# Reading a nanobody's interface with ribosomal protein L30

The target is bacterial 50S ribosomal protein L30: MANTAGSRVLRITLKRSGIGCPRYQRETLRGLGLTRLGKTTTRHDSPSLQGRLRTVRHLIEVCEHES

The starting binder is a 126-residue nanobody: QVQLVESGGGLVQAGGSLRLSCAASGNIHNIQSVGWYRQTPGSQRELVATIDRLDGTGAGNTNYVDSVKGRFTISGDNAKNTVYLQMSSLKPEDTAVYYCNLITLDEYTKKVNSYWGQGTQVTVSS

Backbone model:
């Protein structure tokens, strides 16, 4: 369940290179704005975002932020 | 500082259309995502749609809740720091105050900043 007082956002950091990964994983990283190792992006949480995160979970670190 | 101004709300008959705007002004750095939320009295704010910012041309993922898919379209104009919500085939259930939420990320501190507008009322009569 999403928190209800405001928006729930996730901070996503690329921890491992996407080099050598299947195309669908590399495309998922691009859509998340994770274009280089160590880059951090922030997104509004949503069911479709969670699906994308699962696809690349082995490459990223996710921290929750209540806004 | 950073200010968001929603506009475009109003009264419309079921089946009608409205376009909401969220204009951002001030010293804005490193925009990450913009979301539209809506709220009815006695209920919690719910996400409606988001647009994520990507480098370059401004193309980025859009996300919609199921109840608005096919009816609402979120888009952005980077030159104007403005995000739009085109609402079509409106239903009485879409009646709510609509809020824009802008998320930024400080590149150095990694602090997430969240900004809200004051909201714009959308009323859909049957």
């Amino acid at each position: 369940m999403a928190n209800t007082a405001g928006s729930r956002v996730l901070r996503i950091t690329l921890k491992r290179s996407g080099i050598g990964c299947p195309r669908y994983q590399r495309e998922t990283l691009r859509g998340l704005g994770l274009t280089r190792l160590g880059k951090t992006t922030t997104r509004h949480d949503s069911p479709s975002l969670q699906g994308r995160l699962r696809t690349v979970r082995h490459l990223i670190e996710v921290c929750e932020h209540e806004s | 500082q950073v200010q968001l101004v929603e506009s475009g709300g109003g009264l419309v008959q079921a089946g009608g259309s409205l376009r909401l705007s969220c204009a951002a002004s001030g010293n804005i750095h490193n925009i990450q995502s913009v979301g539209w939320y809506r709220q009815t009295p006695g209920s919690q704010r719910e996400l409606v749609a988001t647009i994520d910012r990507l480098d370059g041309t401004g193309a980025g993922n859009t996300n919609y809740v199921d109840s608005v898919k096919g009816r609402f379209t979120i888009s952005g104009d980077n030159a104007k720091n403005t995000v739009y919500l085109q609402m079509s085939s409106l239903k009485p259930e879409d009646t709510a105050v609509y809020y824009c939420n802008l998320i930024t990320l400080d590149e150095y501190t990694k602090k997430v900043n969240s900004y809200w507008g004051q909201g714009t009322q959308v009323t859909v009569s049957s």

The site on L30 includes strand residues Val9, Arg11 and Thr40 through His44, helix residues such as Arg30 and Arg52, and loop residues such as Ser7 and Ser67. Numbering runs sequentially along each chain, without an antibody scheme.

Every structure and every change in binding here is computed, not measured. Each round makes substitutions in the running best and compares the variant with it.

## 1. I103G

Is I103G bad news for binding?

Result: Yes, the prediction is far worse.

In the binder's CDR3 loop, Ile103 rests against the target's Val9, Thr42 and His44. With glycine there, no reliable pose emerges. Removing the side chain probably leaves a hole in the interface.

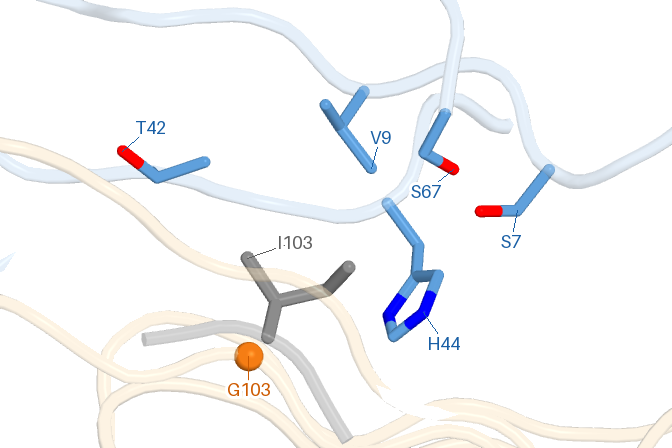
I103G overlaid on the earlier pose near target Val9, Thr42 and His44, with the old side chain gray, the new residue orange and the target blue. In every panel, a dashed line is a polar contact in that particular model; the text counts only contacts that most of the models share.

## 2. T57N

Does binding rise after T57N?

Result: Yes, it is predicted to rise, and this becomes the running best.

Neither threonine nor asparagine at this CDR2 position makes steady contact with L30, and the binder's Ser114 loses its hydrogen bond to target Ser67. The contacts do not explain the gain.

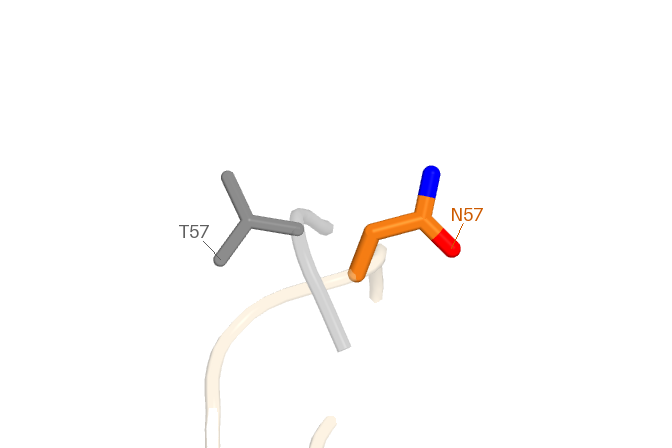
T57N, with no target residue close enough to draw.

## 3. V34L and L54Y

What is the expected outcome of V34L with L54Y?

Result: Binding is likely impaired, so both are dropped.

In CDR1, Val34 grazes target His44, while leucine has no steady contact. In CDR2, Tyr54 extends leucine's contact with target Gly31 to Arg30 and Gly33. Meanwhile, a hydrogen bond to His44 passes from the binder's Ser33 to its Tyr37. Broader contact is no guarantee of improvement, though neither substitution can be blamed alone.

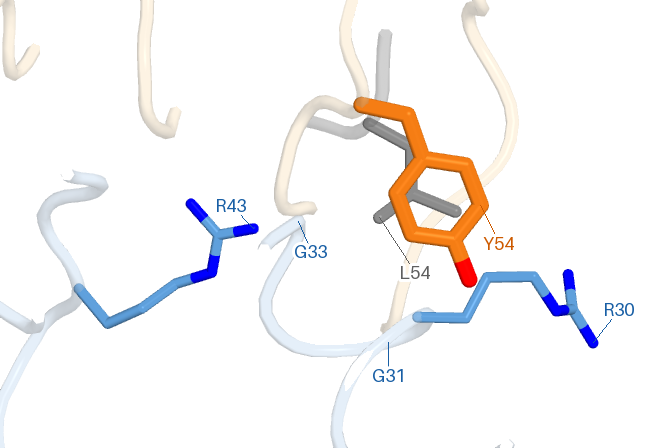
L54Y beside target Arg30, Gly31, Gly33 and Arg43.

## 4. I103D

I103D: good idea or bad idea for binding?

Result: Bad idea; predicted binding drops sharply.

The model cannot place this variant with confidence. Aspartate puts a charge where isoleucine meets target Val9, Thr42 and His44, and burying it would probably cost too much lost hydration.

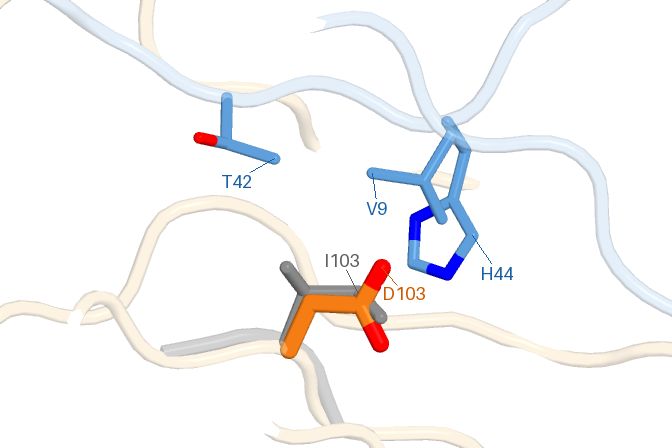
I103D overlaid on the earlier pose, by target Val9, Thr42 and His44.

## 5. D52S and S114G

Stronger or weaker with D52S and S114G?

Result: Much weaker in the prediction, with no dependable pose.

CDR2's Asp52 forms a salt bridge with target Arg43, which neutral serine cannot replace. CDR3's Ser114 only brushes target Ser7 and Ser67. The lost charge pair is the likelier cause, but the substitutions are not tested separately.

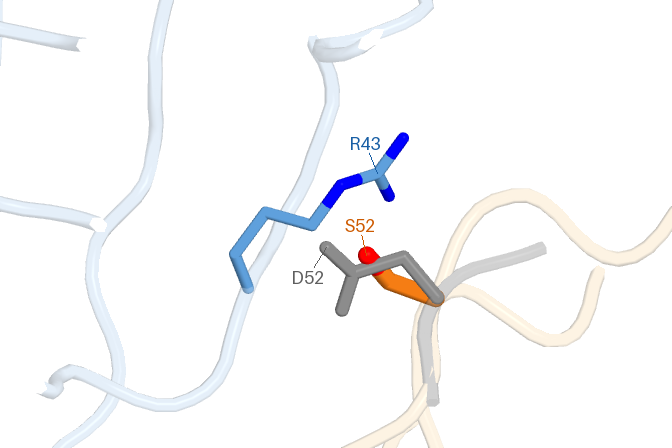
D52S overlaid on the earlier pose, next to target Arg43.

## 6. R53Y

Is R53Y affinity-enhancing, affinity-reducing or neutral?

Result: Predicted to be affinity-enhancing, so it joins T57N in the running best.

This CDR2 position hydrogen-bonds to target Arg43 through its backbone both before and after. Elsewhere, the binder's Ser114 regains its bond to target Ser67. The tyrosine ring makes no new contact, so its benefit may be indirect.

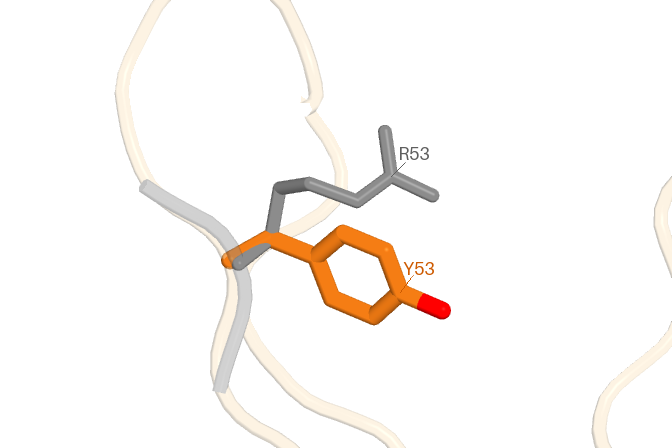
R53Y, with no target residue near enough to show.

## 7. Y53W and I103R

Do Y53W and I103R spell trouble for binding?

Result: Yes, the computed outcome is far worse.

No convincing pose remains. Tryptophan enlarges a residue that contacts target Arg43 through its backbone, while arginine brings a long, charged chain to the patch around target Val9. Earlier rounds make position 103 the suspect, without clearing tryptophan.

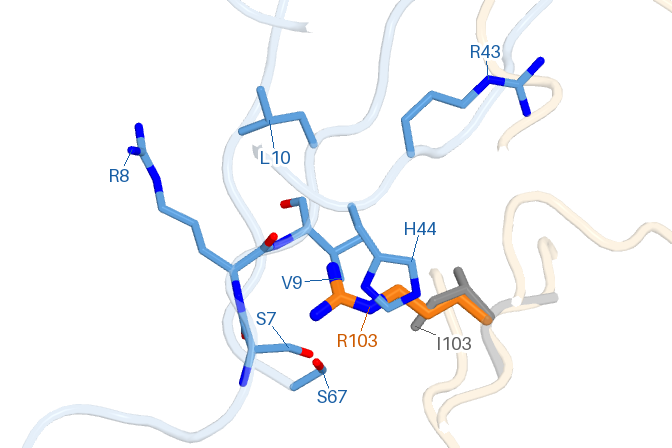
I103R overlaid on the earlier pose, among target residues including Val9, Arg43 and His44.

## 8. T50N

Does T50N raise binding?

Result: No, predicted binding falls steeply.

The binder's Thr50, in CDR2, lies against target His44, and the asparagine variant has no trustworthy pose. Threonine's compact, branched shape may fit the histidine ring in a way that a more polar amide cannot.

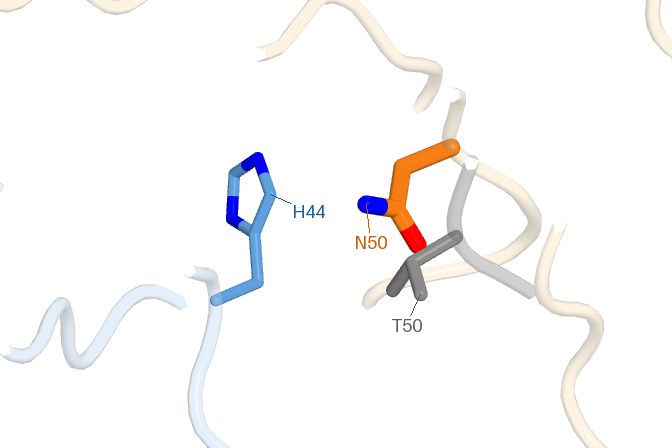
T50N beside target His44.

## 9. K110R

How is K110R expected to compare with the running best?

Result: Likely comparable, so lysine stays.

CDR3's Lys110 only skims target Arg11 and Thr40. Arginine bonds through its own backbone to Arg11 and also hydrogen-bonds to the backbone of target Gly38. However, the binder's Gln44 and Ser114 stop packing on target Thr4 and Ser67, respectively. Gains and losses may cancel.

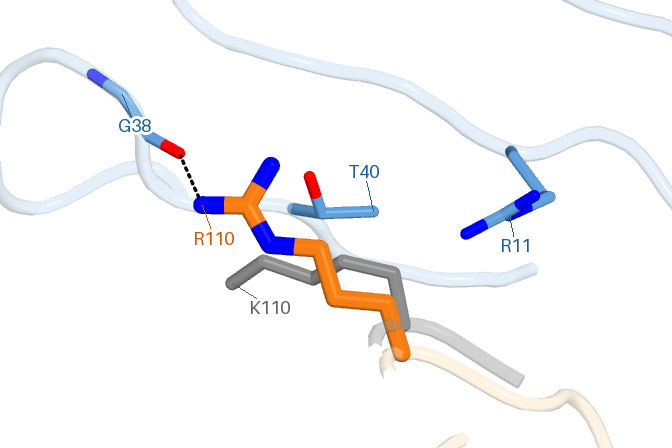
K110R with target Arg11, Gly38 and Thr40.

## 10. S33Y and K110P

S33Y plus K110P: a good move or a bad one?

Result: A bad one; modelled affinity drops a long way, and the pose becomes uncertain.

CDR1's Ser33 lightly touches target Thr42, Arg43 and His44, where tyrosine may not fit. Proline at 110 restricts the CDR3 backbone near target Arg11 and removes a hydrogen-bond donor. Either could be responsible.

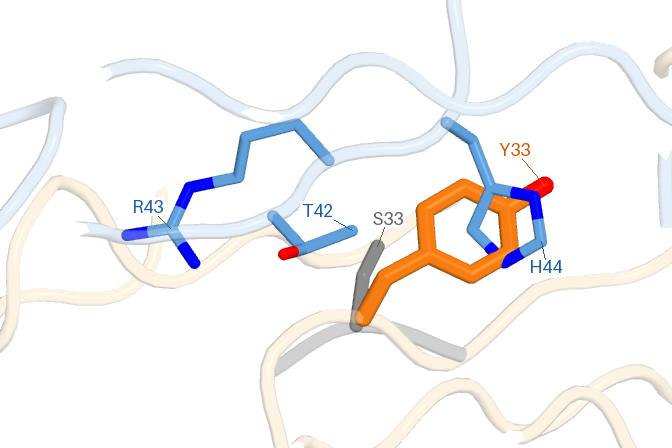
S33Y overlaid on the earlier pose, facing target Thr42, Arg43 and His44.

## 11. V34P

Is the V34P variant stronger or weaker?

Result: Weaker, by prediction.

Proline grazes target His44 just as valine does. The binder gains contacts from Ser33 and Leu47 to His44, plus a salt bridge from Asp52 to target Arg52. Its Asn101 and Ser114 lose hydrogen bonds to target Ser7 and Ser67, respectively. Valine may matter mainly by supporting the surrounding structure.

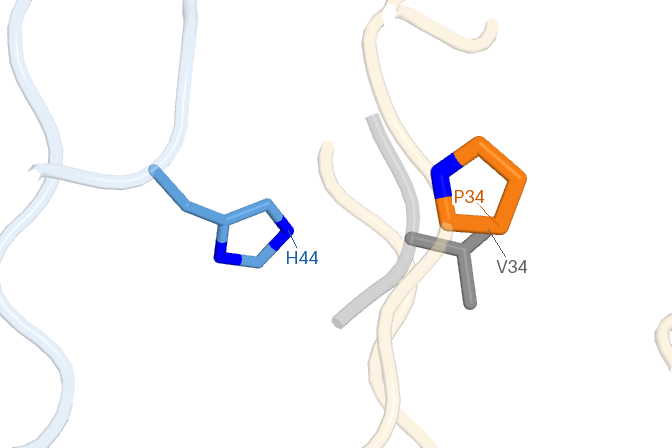
V34P near target His44.

## 12. Y53S

Does Y53S enhance affinity, reduce it or leave it alone?

Result: It is predicted to reduce affinity.

The backbone bond to target Arg43 survives, but the binder's Val112 loses its packing on target Arg11. Arginine, tyrosine and serine all keep that backbone bond, so it cannot explain the preference for tyrosine.

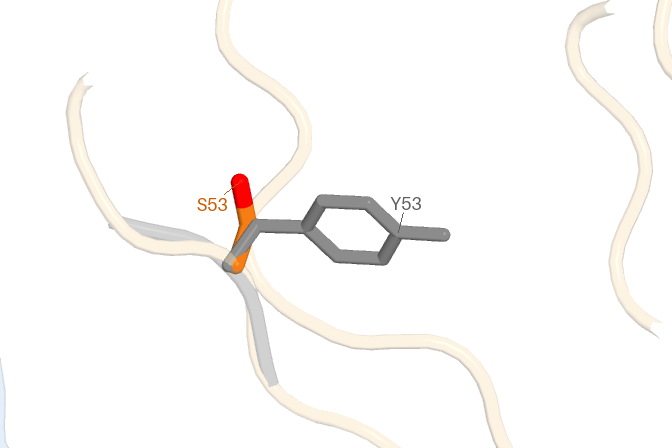
Y53S, with no target residue within drawing range.

## 13. S33K

Is S33K bad news for the binder?

Result: Yes, predicted binding is far worse.

Replacing the small serine beside target Thr42, Arg43 and His44 leaves no credible pose. Lysine probably crowds this strand, and its positive charge may also repel Arg43.

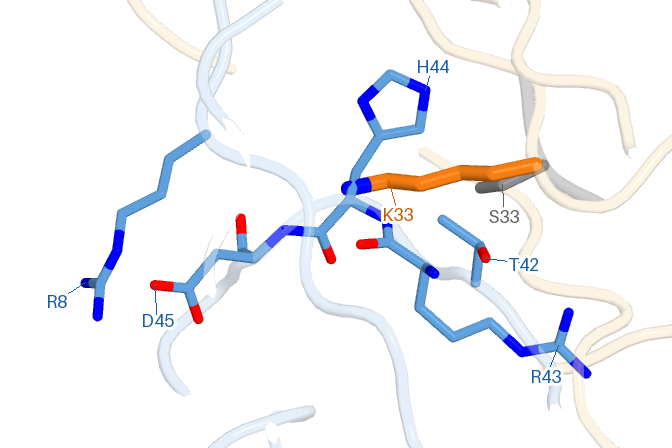
S33K overlaid on the earlier pose, near target Arg8 and Thr42 through Asp45.

## 14. L105K

Does binding go up with L105K?

Result: No, it is expected to fall substantially.

CDR3's Leu105 covers target Thr40 and Thr41, while the lysine variant finds no reliable placement. Threonines offer methyl groups as well as hydroxyls, which may explain why a nonpolar partner suits them.

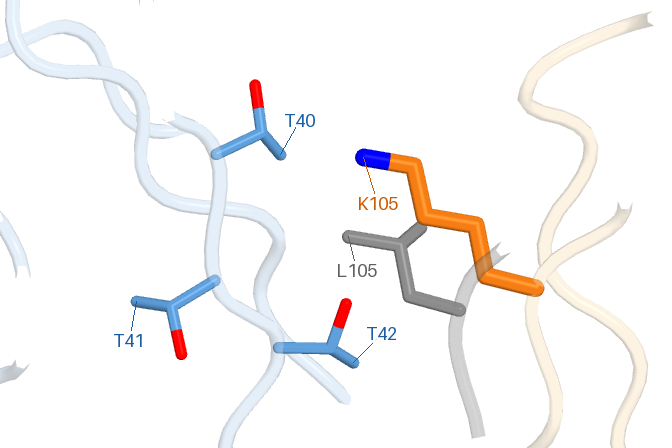
L105K alongside target Thr40, Thr41 and Thr42.

## 15. K110P and V112A

What should we expect from K110P with V112A?

Result: Binding is likely much impaired, and the model settles on no clear pose.

CDR3's Val112 nestles against target Arg11, Thr42 and His65, and alanine would cover less of that surface. Proline again replaces the lightly engaged Lys110. Both variants carrying it fare badly, but it never appears alone.

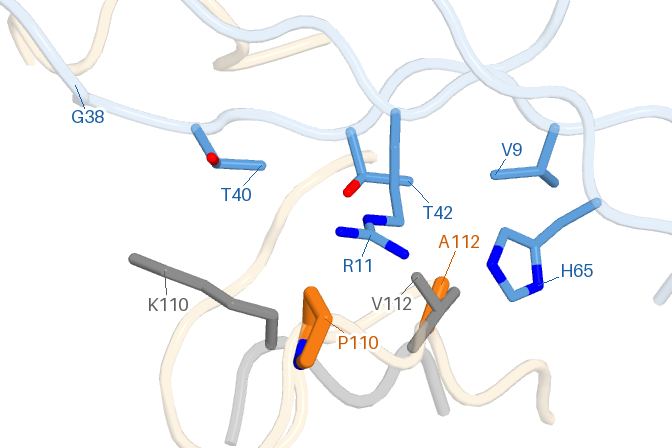
V112A and K110P overlaid on the earlier pose, near target Arg11, Thr40, Thr42 and His65.

## 16. S33H

And S33H: good idea or bad?

Result: Bad idea; computed affinity drops heavily.

Histidine turns serine's light touch into packing on target His44, but the pose shifts. The binder's Gln32 loses its packing on target Thr41 and its backbone bond to Arg43, and its Tyr37 leaves target Ser7. Every larger residue tried at 33 accompanies a large loss, suggesting that space is tight.

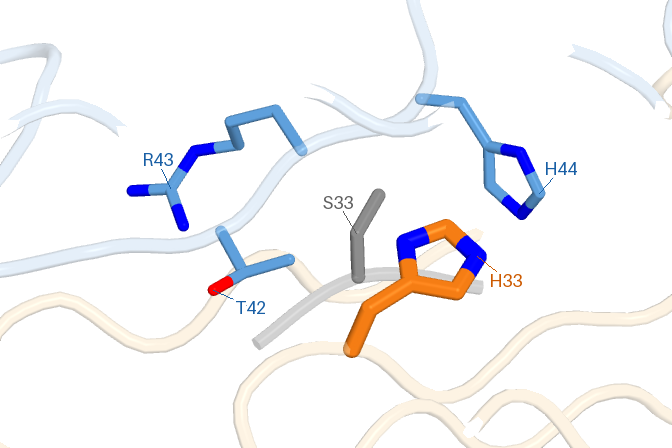
S33H beside target Thr42, Arg43 and His44.

## 17. G58W and I103L

Stronger or weaker with G58W and I103L?

Result: Stronger in the prediction, and both enter the running best.

CDR2 position 58 makes no steady target contact before or after. Leu103 keeps isoleucine's contacts with target Val9, Thr42 and His44 and adds Arg43.

The binder's Asp55 switches its salt bridge from target Lys39 to Arg30, and its Lys110 packs on target Thr40. Its Gln32 lets go of target Thr41, and its Tyr53 loses the backbone bond to Arg43. Leucine plausibly fits better, but the credit belongs to the pair.

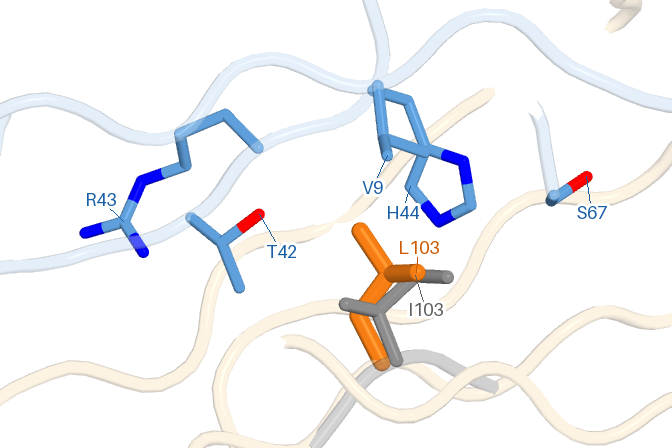
I103L against target Val9, Thr42, Arg43 and His44.

## 18. Q32E and D52Y

Are Q32E and D52Y together affinity-enhancing, affinity-reducing or neutral?

Result: Predicted to be strongly affinity-reducing.

CDR1's Glu32 keeps glutamine's contacts with target Thr42 and Arg43 and adds a salt bridge to Arg43. Tyr52 still packs on Arg43 but gives up aspartate's bridge.

Hydrogen bonds to target His44 move from the binder's Gly35 and Tyr37 to its Ser33 and Asn101, and its Asp55 loses the bridge to target Arg30. A charge at 32 apparently cannot stand in for Asp52, although either substitution could be harmful.

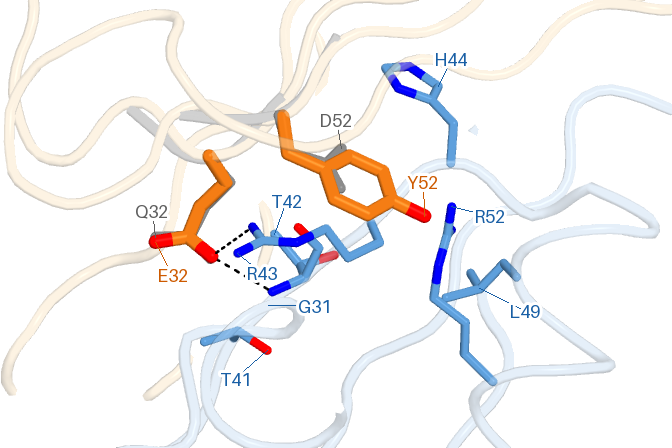
Q32E and D52Y around target Thr42, Arg43, His44 and Arg52.

## The overall best

The design from round 17 carries R53Y, T57N, G58W and I103L. It is predicted to bind far better than the start, with a confidently modelled interface.

Its sequence is: QVQLVESGGGLVQAGGSLRLSCAASGNIHNIQSVGWYRQTPGSQRELVATIDYLDGNWAGNTNYVDSVKGRFTISGDNAKNTVYLQMSSLKPEDTAVYYCNLLTLDEYTKKVNSYWGQGTQVTVSS

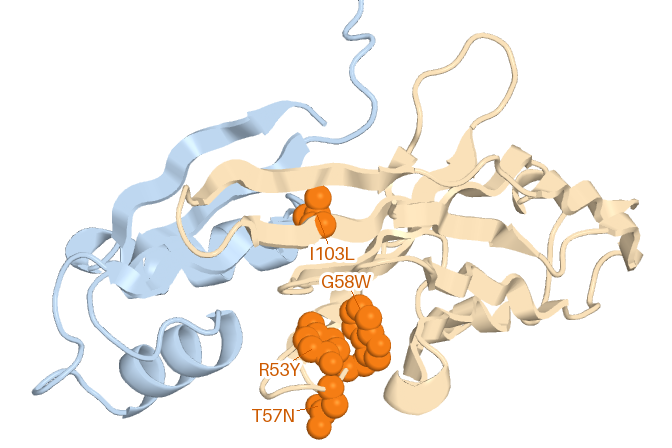
The final complex, with the target pale blue, the binder pale orange and the changed side chains as orange spheres.

## What L30 wants from a binder

The predictions favor nonpolar CDR3 side chains across the target's strands: leucine at 103 against Val9 and Thr42 through His44, leucine at 105 over Thr40 and Thr41, and probably valine at 112 by Arg11. They disfavor glycine or a charge at 103, and lysine at 105.

Around target Arg43 and His44, they favor keeping the binder's Gln32, a small Ser33, Val34, a compact Thr50 and an acidic Asp52, though the evidence at 32 and 52 comes only from paired substitutions. Tyr53 and Asn57 help for reasons the contacts leave open, and Trp58's own contribution is unknown.

Binder position 110 accepts lysine or arginine. Avoid bulk at 33 and proline at 34, treat proline at 110 with suspicion, and judge any new contact alongside what the rest of the interface loses.